The surface this nanobody covered on the mitochondrial redox protein fmp46 consists of a short helix, a neighbouring turn and part of the N-terminal segment. All structures and binding outcomes here were computed, and none is an experimental finding.

Target sequence: MFRAGKTLDVITLFHRPSVQASVRAQTVLRQAAAQASQSATEDQASDHSHQNATVTRTDPFDLEVTEAPPTPDQLRSIFEYVGSGRAGELVKGAASESDALRKVKEDGGLFIRPVTVDWNEGRAVIGDNDSEILKLLKMDKKSEAGP

Starting nanobody: QVQLVESGGGLVQAGGSLRLSCAASGRTDSINVMGWFRQAQGKEREFVATIVSSINYTYYTNSVKGRFTISRDDATNTVYLQMNSLKPEDTAIYYCAAAIFLRLRLVQRPDFYDYWGQGTQVTVSS

Structure prediction before any mutation:
Amino acid sequence: MFRAGKTLDVITLFHRPSVQASVRAQTVLRQAAAQASQSATEDQASDHSHQNATVTRTDPFDLEVTEAPPTPDQLRSIFEYVGSGRAGELVKGAASESDALRKVKEDGGLFIRPVTVDWNEGRAVIGDNDSEILKLLKMDKKSEAGP
Amino acid sequence: QVQLVESGGGLVQAGGSLRLSCAASGRTDSINVMGWFRQAQGKEREFVATIVSSINYTYYTNSVKGRFTISRDDATNTVYLQMNSLKPEDTAIYYCAAAIFLRLRLVQRPDFYDYWGQGTQVTVSS
């Protein structure tokens, strides 16, 4: 509902609460979403003198957390985002992307969580690495507007 | 292979409404993104609206926000564009488009889309 007619970046966490790495990824993403919302609220009175160098994203994003496995279309996009040869990192026992698609359709539990996806930029992070998640969000510590 | 067929265009007075339909057939299970573009005489084809049902996403160009609504019926693979409060500047050929891959940053670009309809004329008279 709130996304209709808005231009927010859409970030999905494919989550499994029973997996501790997935809980850690969710925590990082929720904290990042809160930080981005606070920055967006302050844009009108912006003072560029010395912003927090740890967080560079100034635009809010829409975080969706789902326990559902990706749809076939979503999974094809995720394969494109992560690059060839990584089907086995995303789907337990998969030998190829087509094998992965078939396996998840039959048993969504075979999709390995967590996976964080930025549908706008076409990026995905497998696992709970804080640095990689923040880099996906453009919130890593290289906080400098380029030339 | 996917085929897109638009319908619902026509002549309408300013302030009126039209509903465009785009029926998709063929291998529609591979379609992730659907959208509408328009092309006025002497102008480049421009983005109007997009819908991605799998993530509950819609997006509109600024000039149509609040007046146009995109929706999709996944059971019939049909996308609709409800156009209200029509203005003469909305006069154009309206094209339905579909893409296999999801990349929201690119949905406003015509070259992102893999399949196109033939277009339907919308003419808004003053």
């Amino acid at each position: 509902m709130f996304r209709a007619g808005k231009t927010l970046d859409v970030i999905t966490l494919f989550h499994r609460p029973s997996v501790q790495a997935s809980v850690r990824a969710q925590t990082v993403l929720r904290q990042a979403a809160a930080q981005a919302s606070q920055s967006a609220t302050e844009d009108q009175a912006s003072d560029h003198s010395h912003q927090n160098a740890t967080v560079t994203r100034t635009d809010p994003f829409d975080l969706e957390v789902t326990e559902a496995p990706p749809t076939p279309d979503q999974l094809r996009s995720i394969f494109e985002y992560v690059g060839s040869g990584r089907a086995g990192e995303l789907v337990k026992g998969a030998a190829s992307e087509s094998d992965a698609l078939r396996k998840v359709k039959e048993d969504g539990g075979l999709f390995i969580r967590p996976v964080t996806v930025d549908w706008n930029e076409g990026r995905a992070v497998i696992g709970d690495n804080d640095s990689e998640i923040l880099k996906l969000l453009k919130m890593d510590k290289k906080s400098e507007a380029g030339p | 292979q996917v085929q897109l067929v638009e319908s619902g265009g026509g002549l309408v007075q300013a302030g009126g409404s039209l509903r465009l339909s785009c029926a998709a057939s063929g291998r529609t299970d591979s379609i992730n993104v659907m959208g509408w573009f328009r092309q006025a005489q002497g102008k480049e084809r421009e983005f109007v609206a997009t819908i991605v049902s799998s993530i509950n996403y819609t997006y509109y160009t600024n000039s149509v926000k609040g007046r146009f609504t995109i929706s999709r019926d996944d059971a019939t693979n049909t996308v609709y564009l409800q156009m209200n409060s029509l203005k003469p500047e909305d006069t154009a050929i309206y094209y339905c488009a579909a893409a296999i891959f999801l990349r929201l940053r690119l949905v406003q670009r015509p070259d992102f889309y893999d399949y196109w309809g033939q277009g339907t004329q919308v003419t808004v008279s003053s």

Numbering is sequential along each chain, not by an antibody scheme. Initially, the binder's CDR3 lay across target Ser77, Glu80, Tyr81 and the Trp119 to Gly122 turn. CDR1 met target Asp73, and CDR2 reached Thr7, Val10 and Trp119. Each candidate was made from, and compared with, the best design so far, called the template.

## Candidate 1

F101Y+L102E, in CDR3, came out behind in the prediction. Binder Phe101 had rested on target Glu80, while Leu102 lay against Trp119 and hydrogen-bonded through its backbone to Ser77 and Tyr81. The variant could not be placed reliably. A carboxylate may suit that aromatic surface poorly, though neither mutation was isolated.

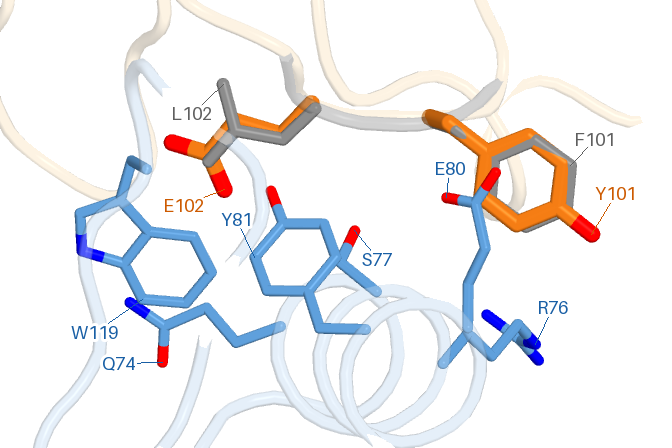
F101Y+L102E overlaid on the earlier pose near target Glu80 and Trp119, with old side chains gray, new ones orange and target residues blue. In every panel, a dashed line is a polar contact in that particular model; the text counts only contacts that most of the models share.

## Candidate 2

R103A was inferior by the score. The binder's arginine had formed a salt bridge with target Glu80 and lain along Tyr81, Glu121 and Gly122. Alanine offers neither charge nor reach, and either loss could explain why no dependable binding mode remained.

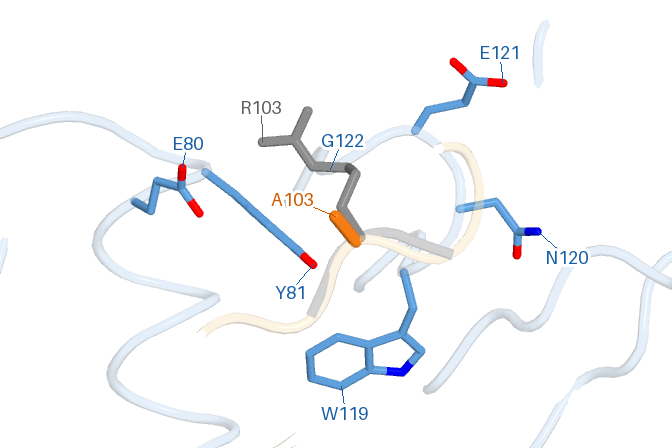
R103A overlaid on the earlier pose, beside target Glu80, Tyr81 and Glu121.

## Candidate 3

With F101W+L102K, the prediction again put the candidate behind. The binder's position became uncertain, leaving no trustworthy replacement for the contacts with target Glu80 and Trp119. Both attempts to replace Leu102 had introduced a charge, suggesting a preference for nonpolar groups, but the larger ring at 101 was also a suspect.

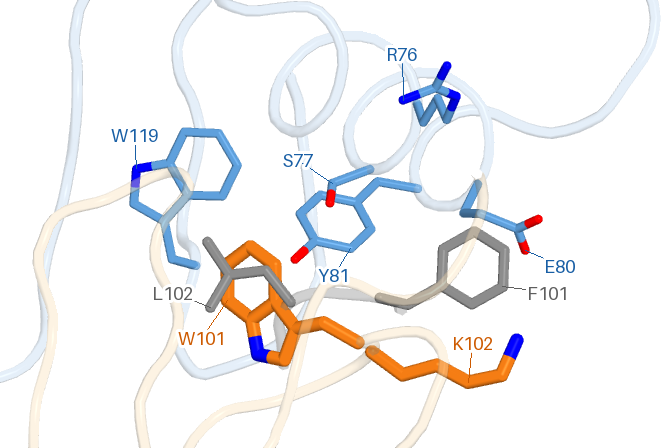
F101W+L102K near target Ser77, Glu80, Tyr81 and Trp119.

## Candidate 4

L104M, also in CDR3, proved inferior by the score. Binder Leu104 had nestled against target Val10, Trp119 and Asn120, pairing its backbone with that of Trp119. Methionine is similarly hydrophobic yet gave no reliable pose, so leucine's compact, branched shape probably mattered.

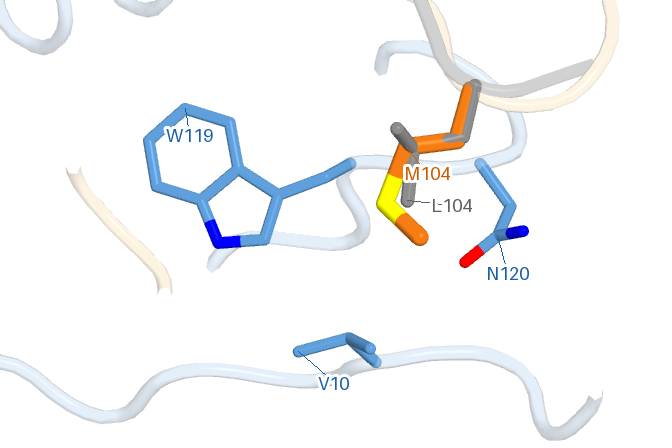
L104M beside target Val10, Trp119 and Asn120.

## Candidate 5

I31S+T58A, spanning CDR1 and CDR2, came out ahead in the prediction and became the template. Binder residue 31 only grazed target Asp73 before and after, and residue 58 lost its faint contact with Arg3.

The gains lay elsewhere, perhaps because smaller side chains let the loops resettle: binder Asp29 formed a salt bridge with target Arg76, and binder Ser54 met target Gln74. Binder Arg103 lost its bridge to target Glu80, which was thus apparently dispensable.

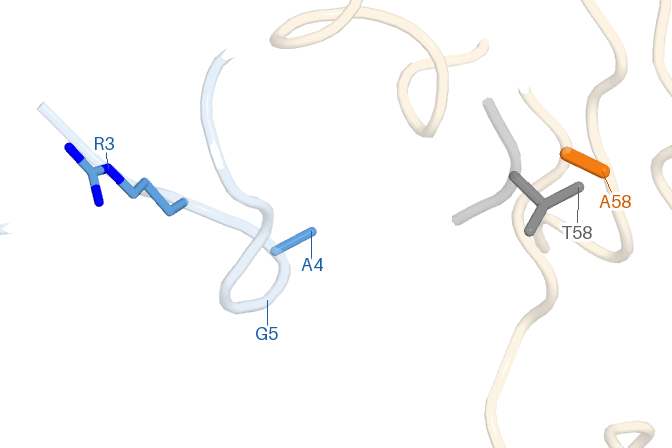
T58A near target Arg3, Ala4 and Gly5.

## Candidate 6

S30A+A58I was superior by the score and was carried forward. Binder residue 30 gave up a marginal contact with target Asp73. At 58, where alanine had made no lasting contact, isoleucine reached target Phe2. That hydrophobic pairing is the likelier source of the gain, although the mutations were not separated.

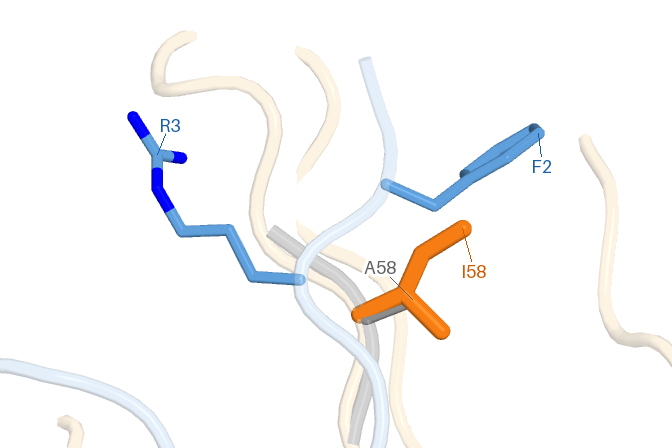
A58I beside target Phe2 and Arg3, with the old binder overlaid on the new pose.

## Candidate 7

D29L+S54I fell behind in the prediction. Binder Asp29 had held target Arg76 through a salt bridge, packing and a backbone hydrogen bond, whereas leucine merely brushed Asp73. Binder Ile54 kept serine's contacts with target Gln74 but could not hydrogen-bond to Asp73. New CDR2 contacts with target Arg3 and Val10 apparently did not repay these polar losses.

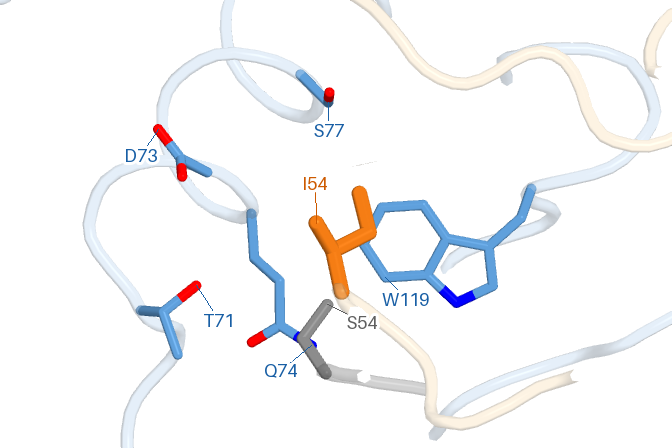
S54I among target Thr71, Asp73 and Gln74.

## Candidate 8

Y59T+F101W came out ahead in the prediction, giving a new template. Binder Tyr59 had only skimmed target Arg3, Lys6 and Thr7, and threonine made no persistent contact. Binder Phe101 had touched target Arg76 and Glu80, while the broader tryptophan covered Ser77, Glu80 and Tyr81.

Binder Ile100 also gained packing and a backbone hydrogen bond with target Arg76, as binder Asp29 lost its own backbone bond there, and binder Ser54 reached target Thr71. Better helix coverage plausibly helped. Tryptophan's fit here also made lysine the likelier problem in candidate 3.

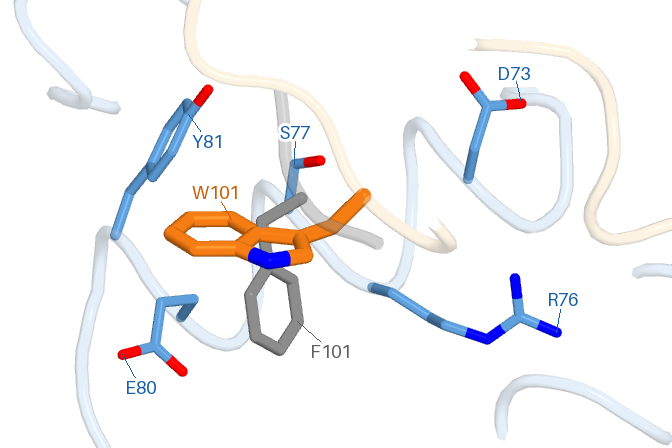
F101W near target Arg76, Ser77, Glu80 and Tyr81.

## Candidate 9

S54M was far inferior by the score. Methionine kept the backbone hydrogen bond to target Gln74 and pressed against Asp73, but lost serine's hydrogen bond to Asp73 and its contact with Thr71. Binder Ile100 also lost its bond to target Arg76, and binder Arg105 its packing on target Asn120. This single mutation suggested that the polar start of the helix favors a small hydrogen-bond donor.

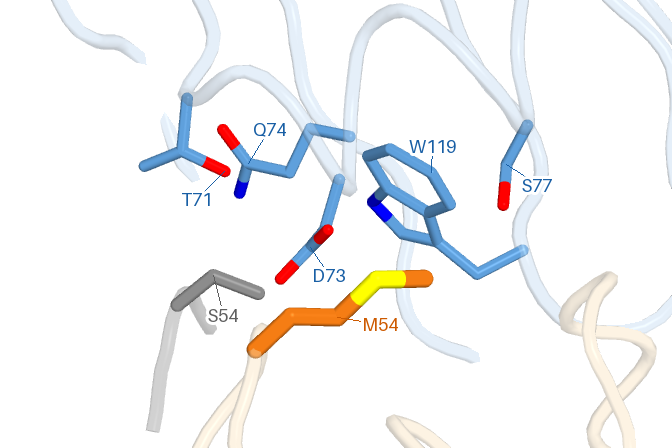
S54M beside target Thr71, Asp73 and Gln74.

## Candidate 10

The prediction placed S54M+T59Y far behind. Binder Met54 again lacked the hydrogen bond to target Asp73, and binder Ile100 came away from target Arg76, although binder Asp29 gained packing there. The restored Tyr59 only grazed target Lys6 and offered no rescue.

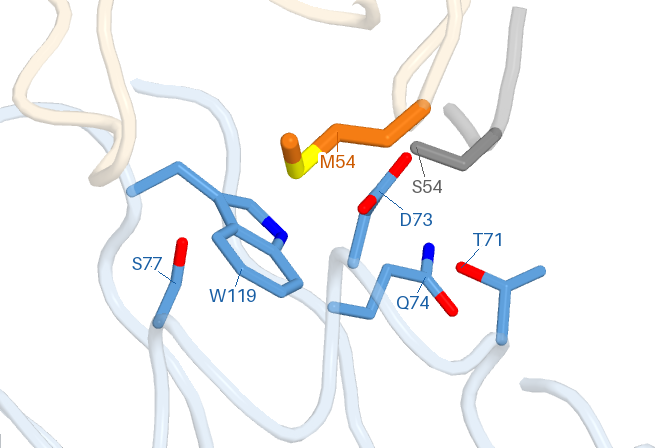
S54M near target Thr71, Asp73, Gln74 and Ser77.

## Candidate 11

N56F+L102D was much inferior by the score, and its placement was unreliable. Binder Asn56 in CDR2 had lain against target Phe2 and paired backbones with Arg3. Phenylalanine may have crowded that arrangement, while aspartate at 102 replaced leucine's nonpolar contact with target Trp119 with yet another charge. Either could have been responsible.

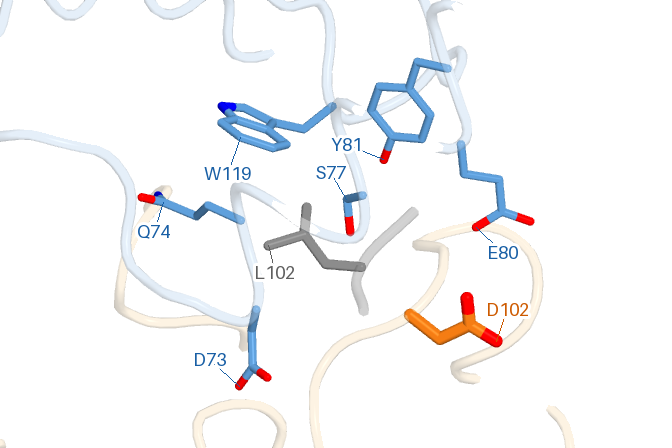
L102D near target Asp73, Ser77, Tyr81 and Trp119.

## Candidate 12

L102F was superior by the score and became the template. Phenylalanine kept leucine's backbone hydrogen bonds to target Ser77 and Tyr81 and its packing on Trp119, while adding contact with Asp73, Gln74 and Ser77. The ring seems to have filled the space between helix and tryptophan more completely. Binder Trp101 also reached target Arg76, though binder Arg103 lost a hydrogen bond to the target's Glu121 backbone.

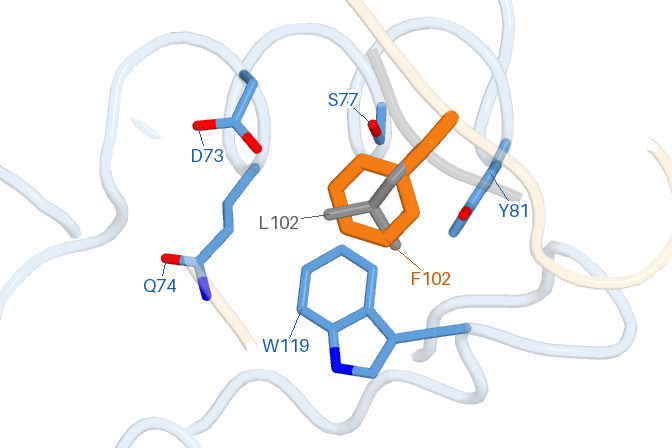
L102F among target Asp73, Gln74, Ser77, Tyr81 and Trp119.

## Candidate 13

I100Y+F102M came out far behind in the prediction. Binder Tyr100 touched target Arg76 and Glu80 but lacked isoleucine's backbone bond to Arg76. Binder Met102 kept its backbone bonds and its packing on target Ser77 and Trp119, yet no longer reached Asp73 or Gln74. Both losses may have loosened the fit along the helix, where the hydrogen bonds of binder Asn32 also shifted.

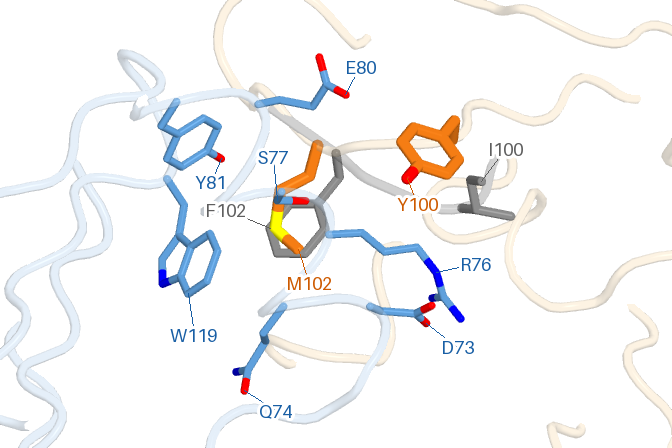
I100Y+F102M near target Asp73, Gln74, Arg76, Glu80 and Trp119.

## Candidate 14

S54H+L104F was inferior by the score, and by a wide margin. No credible pose remained. Rings had replaced binder Ser54, hydrogen-bonded to target Asp73, and binder Leu104, fitted against target Trp119 and Asn120. Both positions had already rejected methionine, so either may have lacked room.

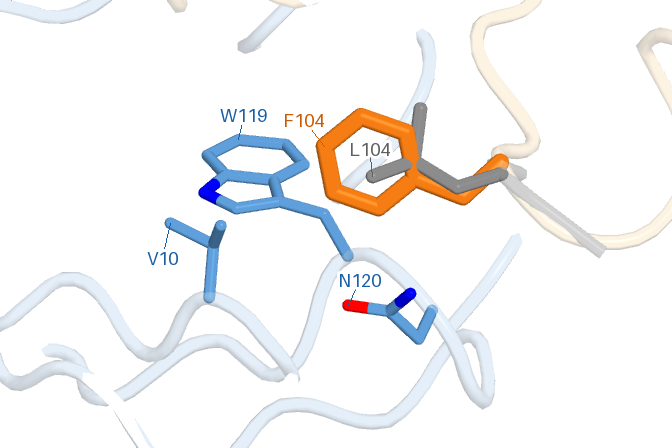
L104F overlaid on the earlier pose, beside target Val10, Trp119 and Asn120.

## Candidate 15

I55M+F102R landed far behind in the prediction, without a well-defined complex. Binder Ile55 in CDR2 and Phe102 had both leaned on target Gln74 and Trp119, so this pair disturbed one patch twice. The result fitted a dislike of charge at 102, though the flexible methionine may have contributed.

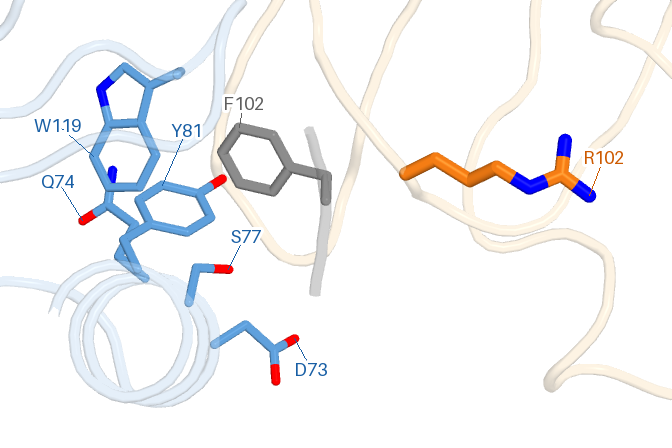
F102R near target Asp73, Gln74, Ser77 and Trp119.

## Candidate 16

By the score, S53H+I58V was far inferior. Binder residue 53 lost its slight contact with target Phe2. The shorter Val58 touched target Ala4, giving up isoleucine's packing on Phe2 and its backbone bond with Gly5. Binder Ser54 also lost Thr71 and its hydrogen bonds to Asp73 and Gln74 on the target, suggesting that CDR2 had shifted.

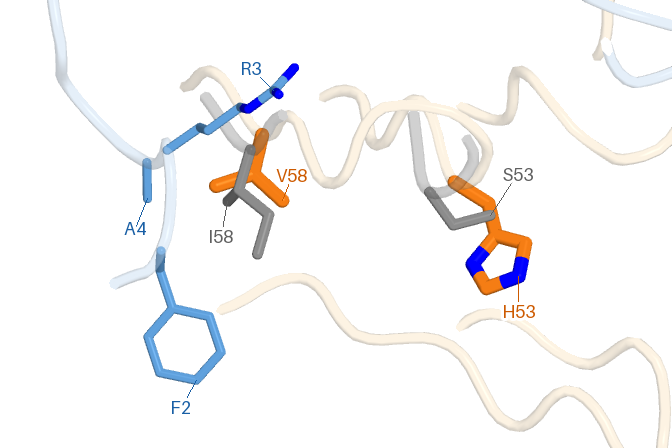
S53H+I58V near target Phe2, Arg3 and Ala4.

## Candidate 17

L104Y came out a long way behind in the prediction. The binder lost its defined position, including Leu104's backbone pairing with target Trp119 and its packing on Trp119 and Asn120. Together with the methionine and phenylalanine results, this pointed to a site selective for leucine's shape.

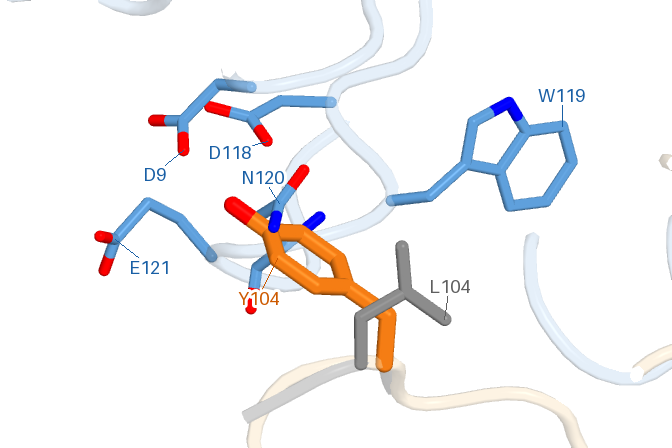
L104Y overlaid on the earlier pose, near target Trp119, Asn120 and Glu121.

## Candidate 18

T59Y+I100P was greatly inferior by the score. Binder residue 59 went from grazing target Gly5 to no sustained contact. Binder Pro100 scarcely met target Arg76, losing isoleucine's packing and backbone hydrogen bond. Proline constrains the backbone and may have bent CDR3 unfavorably, but it was not tested alone.

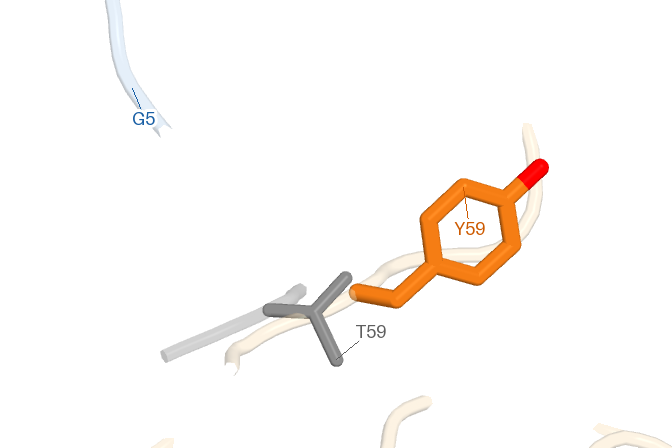
T59Y near target Gly5.

## The resulting design

Candidate 12 was the best overall and was far superior to the start by the score, with a confidently modelled interface. Relative to the start, it carried S30A+I31S+T58I+Y59T+F101W+L102F.

Final nanobody: QVQLVESGGGLVQAGGSLRLSCAASGRTDASNVMGWFRQAQGKEREFVATIVSSINYITYTNSVKGRFTISRDDATNTVYLQMNSLKPEDTAIYYCAAAIWFRLRLVQRPDFYDYWGQGTQVTVSS

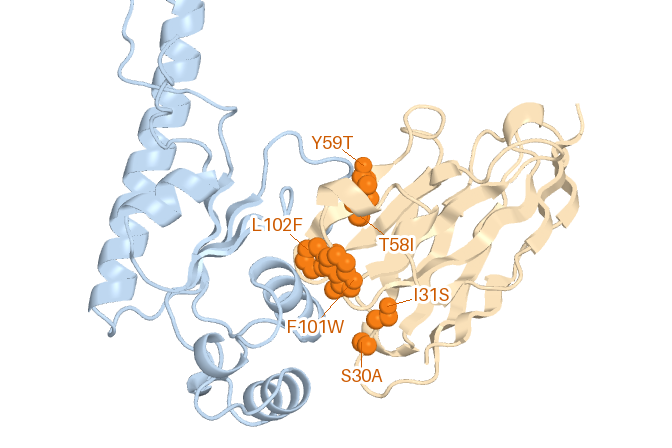
The final complex, with the target pale blue, the binder pale orange and side chains that differ from the start as orange spheres.

## What the target favors

The predictions favor a CDR3 that spans the target's helix and Trp119 turn. Binder position 102 suits an uncharged ring between Gln74 and Trp119, with tryptophan at 101 along the helix and isoleucine at 100 against Arg76. At the turn, they favor leucine at binder 104 and a long side chain such as arginine at 103. Binder Arg105, which formed a salt bridge with target Glu121, was never varied.

Outside CDR3, the predictions favor a small donor at binder 54 for target Asp73 and, on evidence from paired mutations, isoleucine at 58 for target Phe2 and aspartate at 29 for target Arg76. They argue against enlarging binder Ser54, shortening Arg103 to alanine, or putting methionine or a ring at 104. Charges at 102 and tyrosine or proline at 100 also look unfavorable, although each was tested only alongside another mutation.